An antibody Fv against Aquifex aeolicus aq_532

A lysine projects from a helical face of aq_532, an uncharacterized protein from Aquifex aeolicus, and the starting antibody holds it with two tyrosines, one from each chain. All structures and binding effects here come from computation, not measurement.

Target: SDYLLRAESLFSQLKDANAKEETPYLYGKVKGYYEAIKLYAVEYKEDRIKTLFTLMSKNTKKAVRGAYTEREPLTELITFEPRVYFEEYCDGIMDECFYEKHYEKEKFIELVDYFSLKRRVEFLRNHEGKYCAPFDFGMAEALFNAVSLELMQEKPDEKVLIALREKLEPILVMAEEKLRYAMKKELPCYRNRLSEHIGYWKP

Starting Fv: VH: QVTLKESGPTLVKPTQTLTLTCTFSGFSLSTFGMGVAWIRQPPGKALEWLAHIYWDDEEDYYPALENRLTITKDTSKNQVVLTMTNMDPVDTATYYCARIEGYYDSSGPFDYWGQGTLVTVSS VL: EIVLTQSPDFQSVTPKEKVTITCRASRSIGTYIHWYQQKPDQYPKLLIKYASESISGVPSRFSGSGSGTDFTLTINSLEAEDAATYYCQQSYSWPYTFGQGTKVEIK

The predicted pose of the binder on its target:
Amino acid sequence: SDYLLRAESLFSQLKDANAKEETPYLYGKVKGYYEAIKLYAVEYKEDRIKTLFTLMSKNTKKAVRGAYTEREPLTELITFEPRVYFEEYCDGIMDECFYEKHYEKEKFIELVDYFSLKRRVEFLRNHEGKYCAPFDFGMAEALFNAVSLELMQEKPDEKVLIALREKLEPILVMAEEKLRYAMKKELPCYRNRLSEHIGYWKP
Amino acid sequence: QVTLKESGPTLVKPTQTLTLTCTFSGFSLSTFGMGVAWIRQPPGKALEWLAHIYWDDEEDYYPALENRLTITKDTSKNQVVLTMTNMDPVDTATYYCARIEGYYDSSGPFDYWGQGTLVTVSS
Amino acid sequence: EIVLTQSPDFQSVTPKEKVTITCRASRSIGTYIHWYQQKPDQYPKLLIKYASESISGVPSRFSGSGSGTDFTLTINSLEAEDAATYYCQQSYSWPYTFGQGTKVEIK
């Protein structure tokens, strides 16, 4: 409940800076973190709310400063890196050994199709998503970060993961469609930014 | 227990560069949300925020001084360093480092302060 | 930048009496105001955060209130050790700024 009053202040700062127009990627990212926070608020998880709010707050400051300086940087991408382990088994008749690859938290990774999500977000990030679909990409990136953070928990919450995935998917599809259209039509957002491709991964 | 301590020269000549080190314990700048700021106070005058740096390498500076200030961190040593170029007698002040507890809201207050170090700028 | 104006600049107050210090912001800053106490020759100490939130280890006689542009720090019953200069500070937007200070003395 306390987060609602604090969020009101952040959105007021964004409005004062005209961030929706001046820094649409960061504005979308702030909105995405807020949507994730609301999912956690239904069930209580103060630490997760506070963690996401920290990111929301930082991105708000970057949006406000970015509107003033006319610069909009890419901000954090949080990825879950599961441990990999192998189980060896051998066929005594054929004298052959085989290895079976496993991931920690494999059940949760599969539940949200995490590696696919990661690849799709990284594609947008590396191919002018910030310029061609700023709001949707920013929002998708924040929701993806929330998925990563949940997978990093000792005991990931399946209901939250499903809810995050359900909110993330349509936004990610929209961002992907906008980028695909821009690439096919060679819109200014894509065409004018080719020479700056390397610069978009700067912090 | 959180502590911070400023170290560096106490006397600097005009035009010289000041380098101050904040050494802290009881927290780490690798910890999500943490930041460290530098604030100064001229003798008998109000407090003035100079710069800060956060766990995620974000740094900000007071606009009028931004071309004279550099803030850096060494997380492994629990240190934050402030460099201020082209010192002038008007910069004579007590310089403090302070922690920003930015978990939950990155716009948090300065919750722990060092004892401060007086830097005098005179010929 | 946001200017914080404190009132009064100076107060001399009889022990056990109430002290009121105001801080006015040049624009609305929500509750993003923090109060510090600085005793002579000492570093500042945080008293109140976010306009009214208490700090562990700070005596309960200190309280804060306000939102928007007008904020108040109250000491309900002044003690001798409360003689100090008090500062408000905003963290609503960059650059962060302090009020000019209010000096409180024992009469």

Numbering is sequential along each chain. H: and L: mark the binder's heavy and light chains, and unprefixed residues are the target's. The lysine is K61, hydrogen-bonded to H:Y54 and L:Y96. Its neighbours K58, K62 and R65 meet the acidic CDR-H2, while CDR-H3 lies across R6, K50, T54 and S57.

In round 1, introducing H:E58M + L:Y50E + L:W94D sharply lowers predicted affinity. Methionine cannot keep the glutamate's salt bridge to K58, aspartate lacks the ring that rested on R65 and Y68, and L:Y50 only grazed R6. The variant has no reliable pose, so these losses are only plausible causes. The starting design remains the baseline.

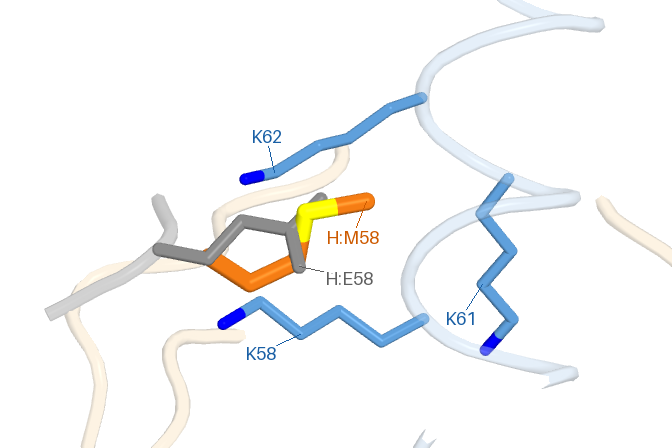
H:E58M beside K58, K61 and K62, with the old side chain gray, the new one orange and target residues blue. Dashes in these pictures mark polar contacts in a single prediction; the text goes by what most predictions agree on, which may be fewer bonds.

In round 2, H:S107T + L:R27Q is predicted to weaken binding greatly. Threonine adds a branch where serine brushed S57 and K61, and glutamine removes the charge paired with D16. Again the complex cannot be placed with confidence, and neither mutation is kept.

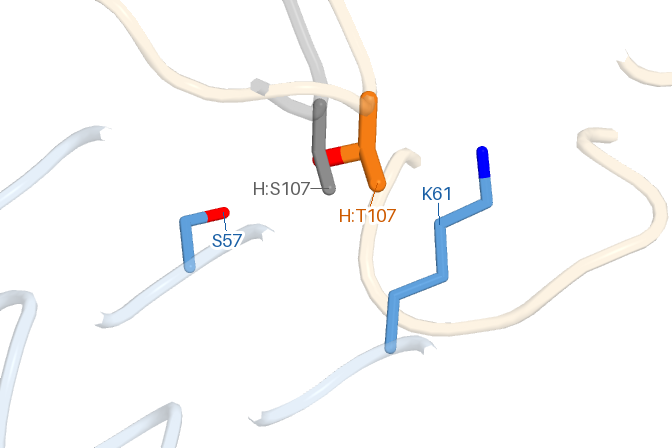
H:S107T beside S57 and K61.

For round 3, our model estimates that H:Y103W + L:R27Q greatly diminishes binding. H:Y103 lay against K50 and T51 and hydrogen-bonded to T51 and the D47 backbone. Tryptophan is larger and has no hydroxyl, so it may fit poorly, but there is no trustworthy pose to check. The baseline stands.

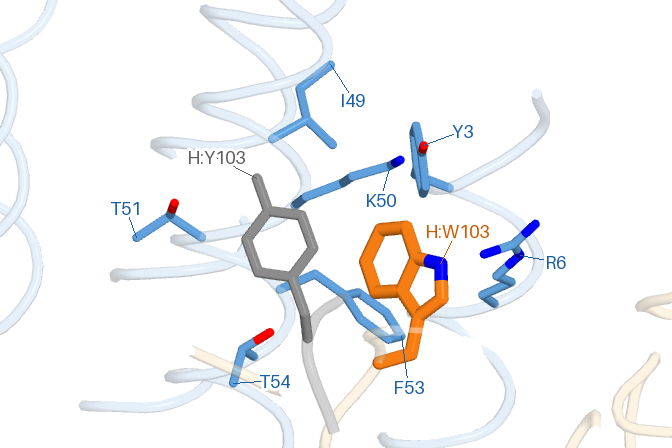
H:Y103W among Y3, R6, K50, T51, F53 and T54.

Round 4 tries H:E58D + H:E66K + L:R27Q, and the computed verdict is improved binding. The shorter H:D58 keeps its contacts with K58 and K62 and adds a salt bridge to R65. Framework residue H:66 loses a marginal contact with R65, and L:Q27 only skims D16. The new bridge is a plausible cause, though not isolated, and losing L:R27 is evidently tolerable here. All three mutations enter the baseline.

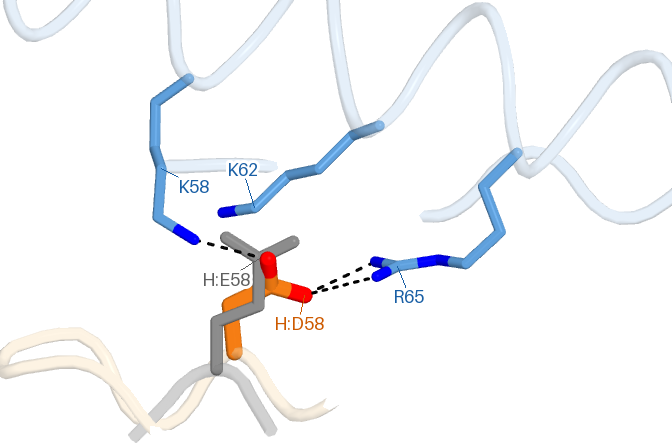
H:E58D beside K58, K62 and R65.

In round 5, the H:K66E + L:S93T variant's affinity is estimated to be below the baseline's. H:66 makes no lasting contact either way, L:T93 just reaches V64, and L:W94 gains packing against Y68. These contacts do not explain the decline, and the pair is dropped.

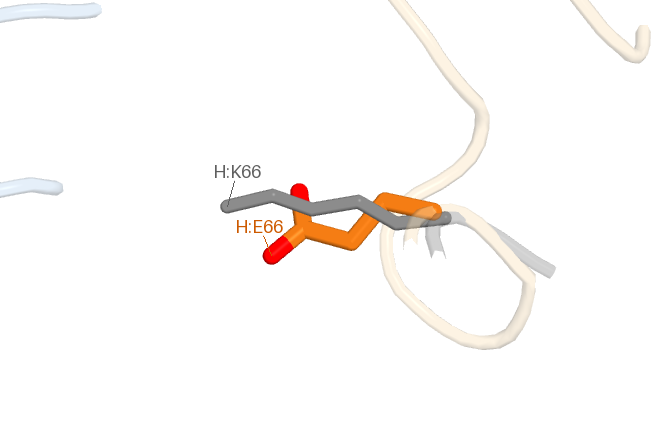
H:K66E, with no target residue close enough to draw.

In round 6, introducing H:H52D alone strongly reduces predicted affinity. An acid near K61 looks attractive, but this CDR-H2 aspartate, like the histidine, hardly reaches it. H:D60 gains a bridge to K61, while H:Y54 comes off K58, H:W55 comes off T54 and H:Y103 loses its bond to D47. Those losses may outweigh the gain, and the baseline stays.

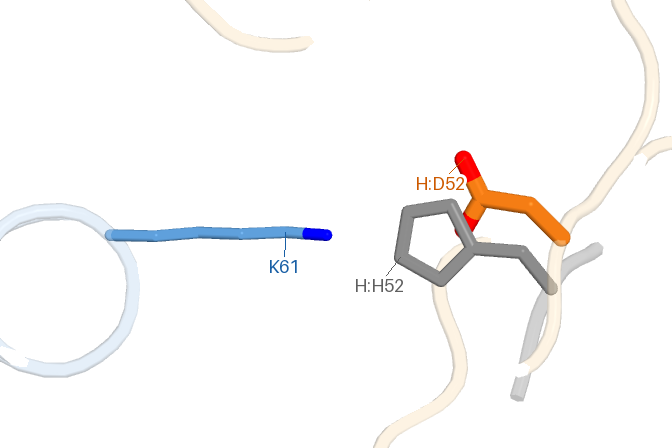
H:H52D beside K61.

In round 7, H:K66E + H:Y112S + L:S93L has essentially no predicted effect. Neither heavy-chain position holds the target, and leucine only grazes V64. The H:W55 contact with T54 and the H:D58 bridge to R65 disappear without evident net cost, which cautions against leaning on either as an explanation. Nothing is carried forward.

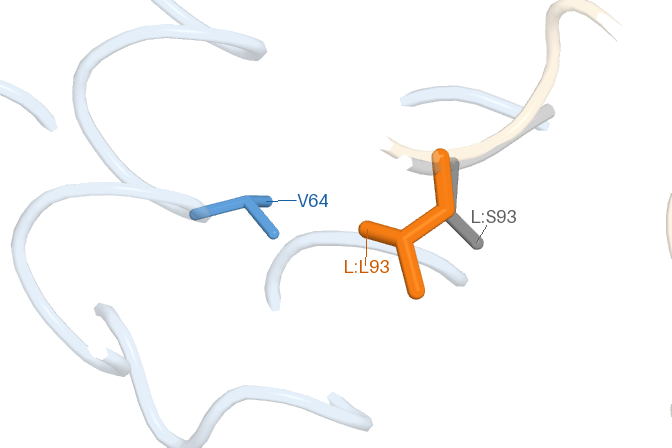
L:S93L beside V64.

For round 8, our model estimates that H:H52D + H:S107Q + L:S28R boosts binding. This time H:D52 does form a salt bridge with K61, as does H:D60. H:Q107 spans a gap that serine could not, lying against K61 and hydrogen-bonding to Q13, while L:R28 just reaches D16. Some hydrogen bonds go, including that of L:Y96 to K61. Since H:H52D fared badly alone, its effect seems to depend on its partners, perhaps because glutamine helps position the lysine. This becomes the baseline.

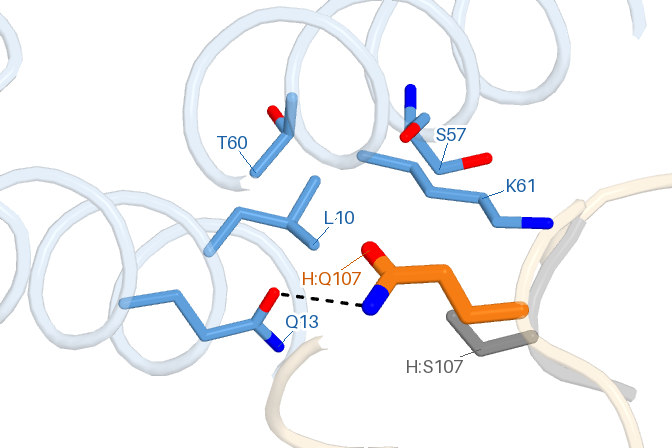
H:S107Q among L10, Q13, S57, T60 and K61.

Round 9 tries H:S106T, and computed binding is about unchanged. Threonine preserves serine's hydrogen bonds to S57 and trades a bond to the T54 backbone for one to that of K58. Nearby, K61 loses its bonds to H:Y54 and H:D60, while the CDR-H3 tyrosines regain bonds to T51 and Y3. The exchanges appear to cancel, and serine stays.

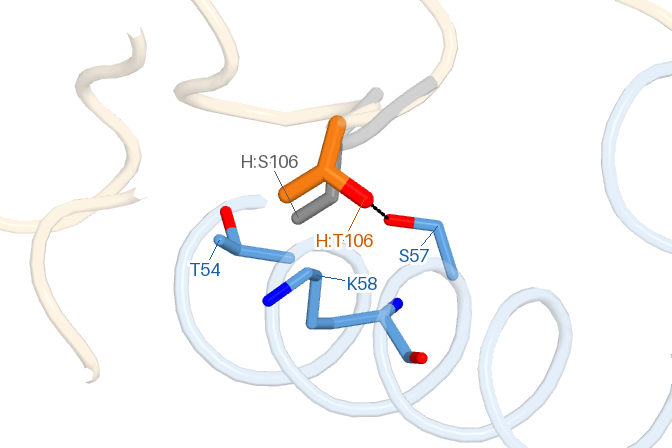
H:S106T beside T54, S57 and K58.

In round 10, the H:D52H + H:K66E + L:R28S variant's affinity is estimated to be far below the baseline's. Histidine offers K61 a hydrogen bond in place of a salt bridge, L:S28 cannot reach D16, and H:66 remains out of contact. H:D58 switches from R65 to K61, and H:Y54 lets go of K61. This suggests that aspartate suits H:52 alongside H:Q107, though the reversions are not separated. None is kept.

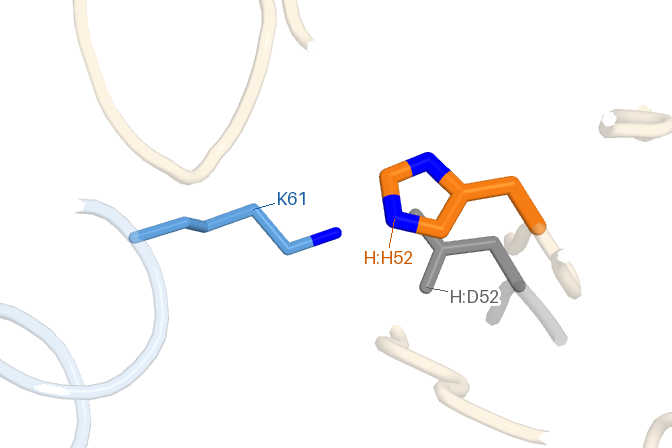
H:D52H beside K61.

In round 11, introducing L:I55T + L:S93Y + L:W94L leaves predicted affinity about the same. In CDR-L3, tyrosine packs against Q13 and V64 where serine made only glancing contacts, but leucine gives up the tryptophan's spread over R65, Y68 and T69 to touch K61. L:55 stays off the interface. The baseline holds.

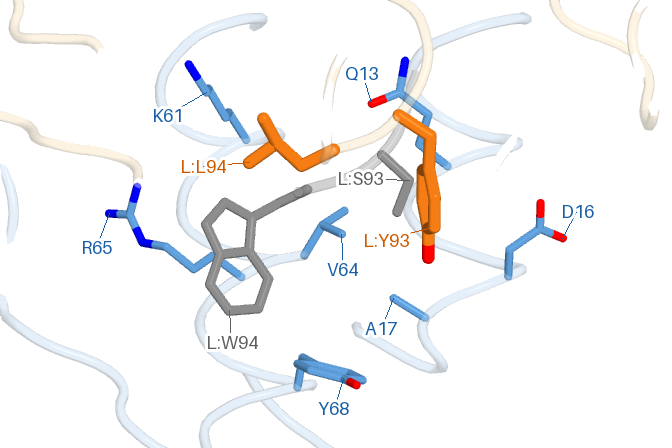
L:S93Y + L:W94L among Q13, D16, A17, K61, V64, R65 and Y68.

In round 12, L:S93Y alone is predicted to make little difference. The ring covers D16, A17 and V64, but L:E53 loses its bridge to R6 and H:K66 comes near the like-charged R71, possibly offsetting the added packing. It is not adopted.

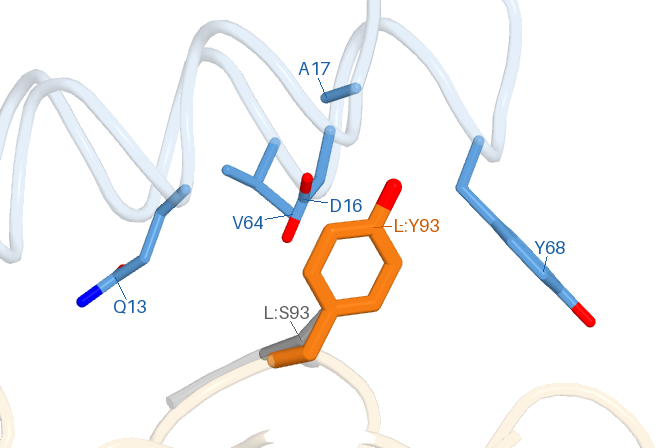
L:S93Y among Q13, D16, A17, V64 and Y68.

For round 13, our model estimates that L:S93Y + L:W94L hardly changes binding. Tyrosine rests on Q13 and V64 and bonds to the Q13 backbone, while leucine again contacts K61. The tryptophan thus seems replaceable when L:Y93 is present. The baseline is unchanged.

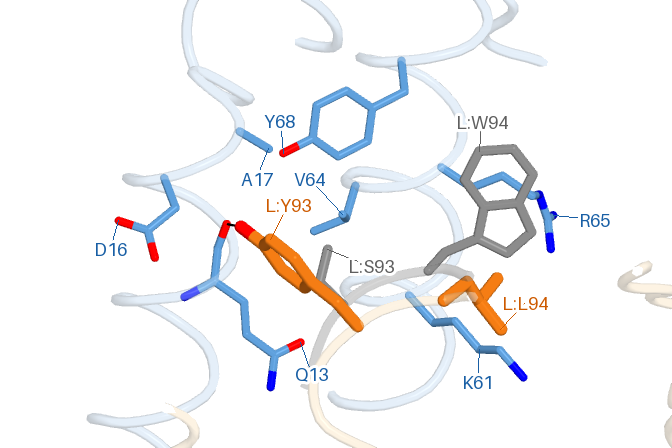
L:S93Y + L:W94L with Q13, K61, V64, R65 and Y68 nearby.

Round 14 tries H:S106A + L:S93Y + L:Y96W, and the computed verdict is improved binding. Alanine gives up serine's hydroxyl but keeps the backbone bond to S57 and the packing against S57 and K58. L:Y93 covers D16, A17 and V64, L:W96 offers K61 a broader aromatic face than tyrosine did, and H:P63 meets Y68. Tryptophan often suits lysine, but no variant isolates it, and we know only that L:S93Y was insufficient alone. All three are kept.

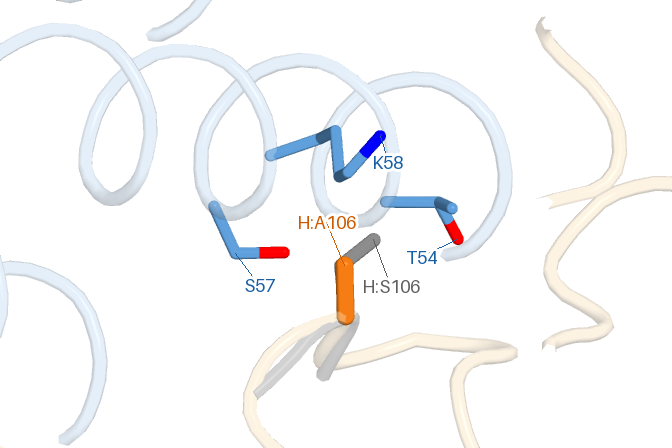
H:S106A beside T54, S57 and K58.

This last variant is the best overall, predicted to bind far better than the start. It carries H:H52D + H:E58D + H:E66K + H:S106A + H:S107Q + L:R27Q + L:S28R + L:S93Y + L:Y96W.

Final Fv: VH: QVTLKESGPTLVKPTQTLTLTCTFSGFSLSTFGMGVAWIRQPPGKALEWLADIYWDDDEDYYPALKNRLTITKDTSKNQVVLTMTNMDPVDTATYYCARIEGYYDAQGPFDYWGQGTLVTVSS VL: EIVLTQSPDFQSVTPKEKVTITCRASQRIGTYIHWYQQKPDQYPKLLIKYASESISGVPSRFSGSGSGTDFTLTINSLEAEDAATYYCQQSYYWPWTFGQGTKVEIK

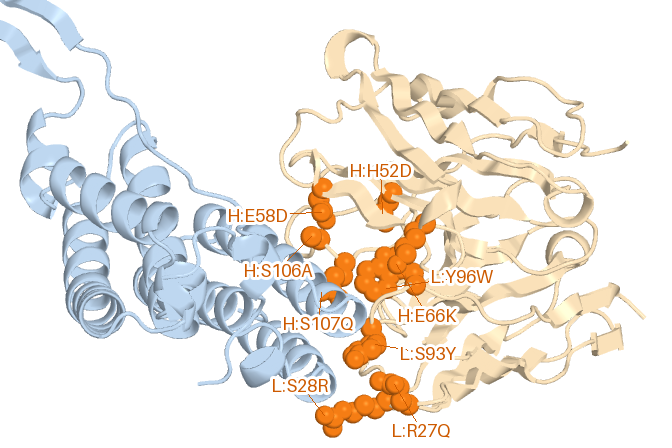
The final complex, with the target pale blue, the binder pale orange and side chains that differ from the start as orange spheres.

The predictions favor aspartates at H:52, H:56, H:58 and H:60 facing K58, K61, K62 and R65, with K61 further enclosed by H:Y54, H:Q107 and L:W96. Aromatics at H:32, H:55, H:103 and H:104 cover the helix from K50 to K58, a small residue at H:106 fits against S57, and the acids H:D105 and L:E53 pair with R6. In the final model, L:R28 and L:Y92 engage S12 and D16, while L:93 and L:94 tolerate some variation.

They disfavor aspartate at H:52 without its accompanying mutations, and stripping the H:58 acid while adding acids at L:50 and L:94. Tryptophan at H:103 and threonine at H:107 are also suspect, though neither was tried alone. Around K61, the predictions favor choosing charged and packing side chains together.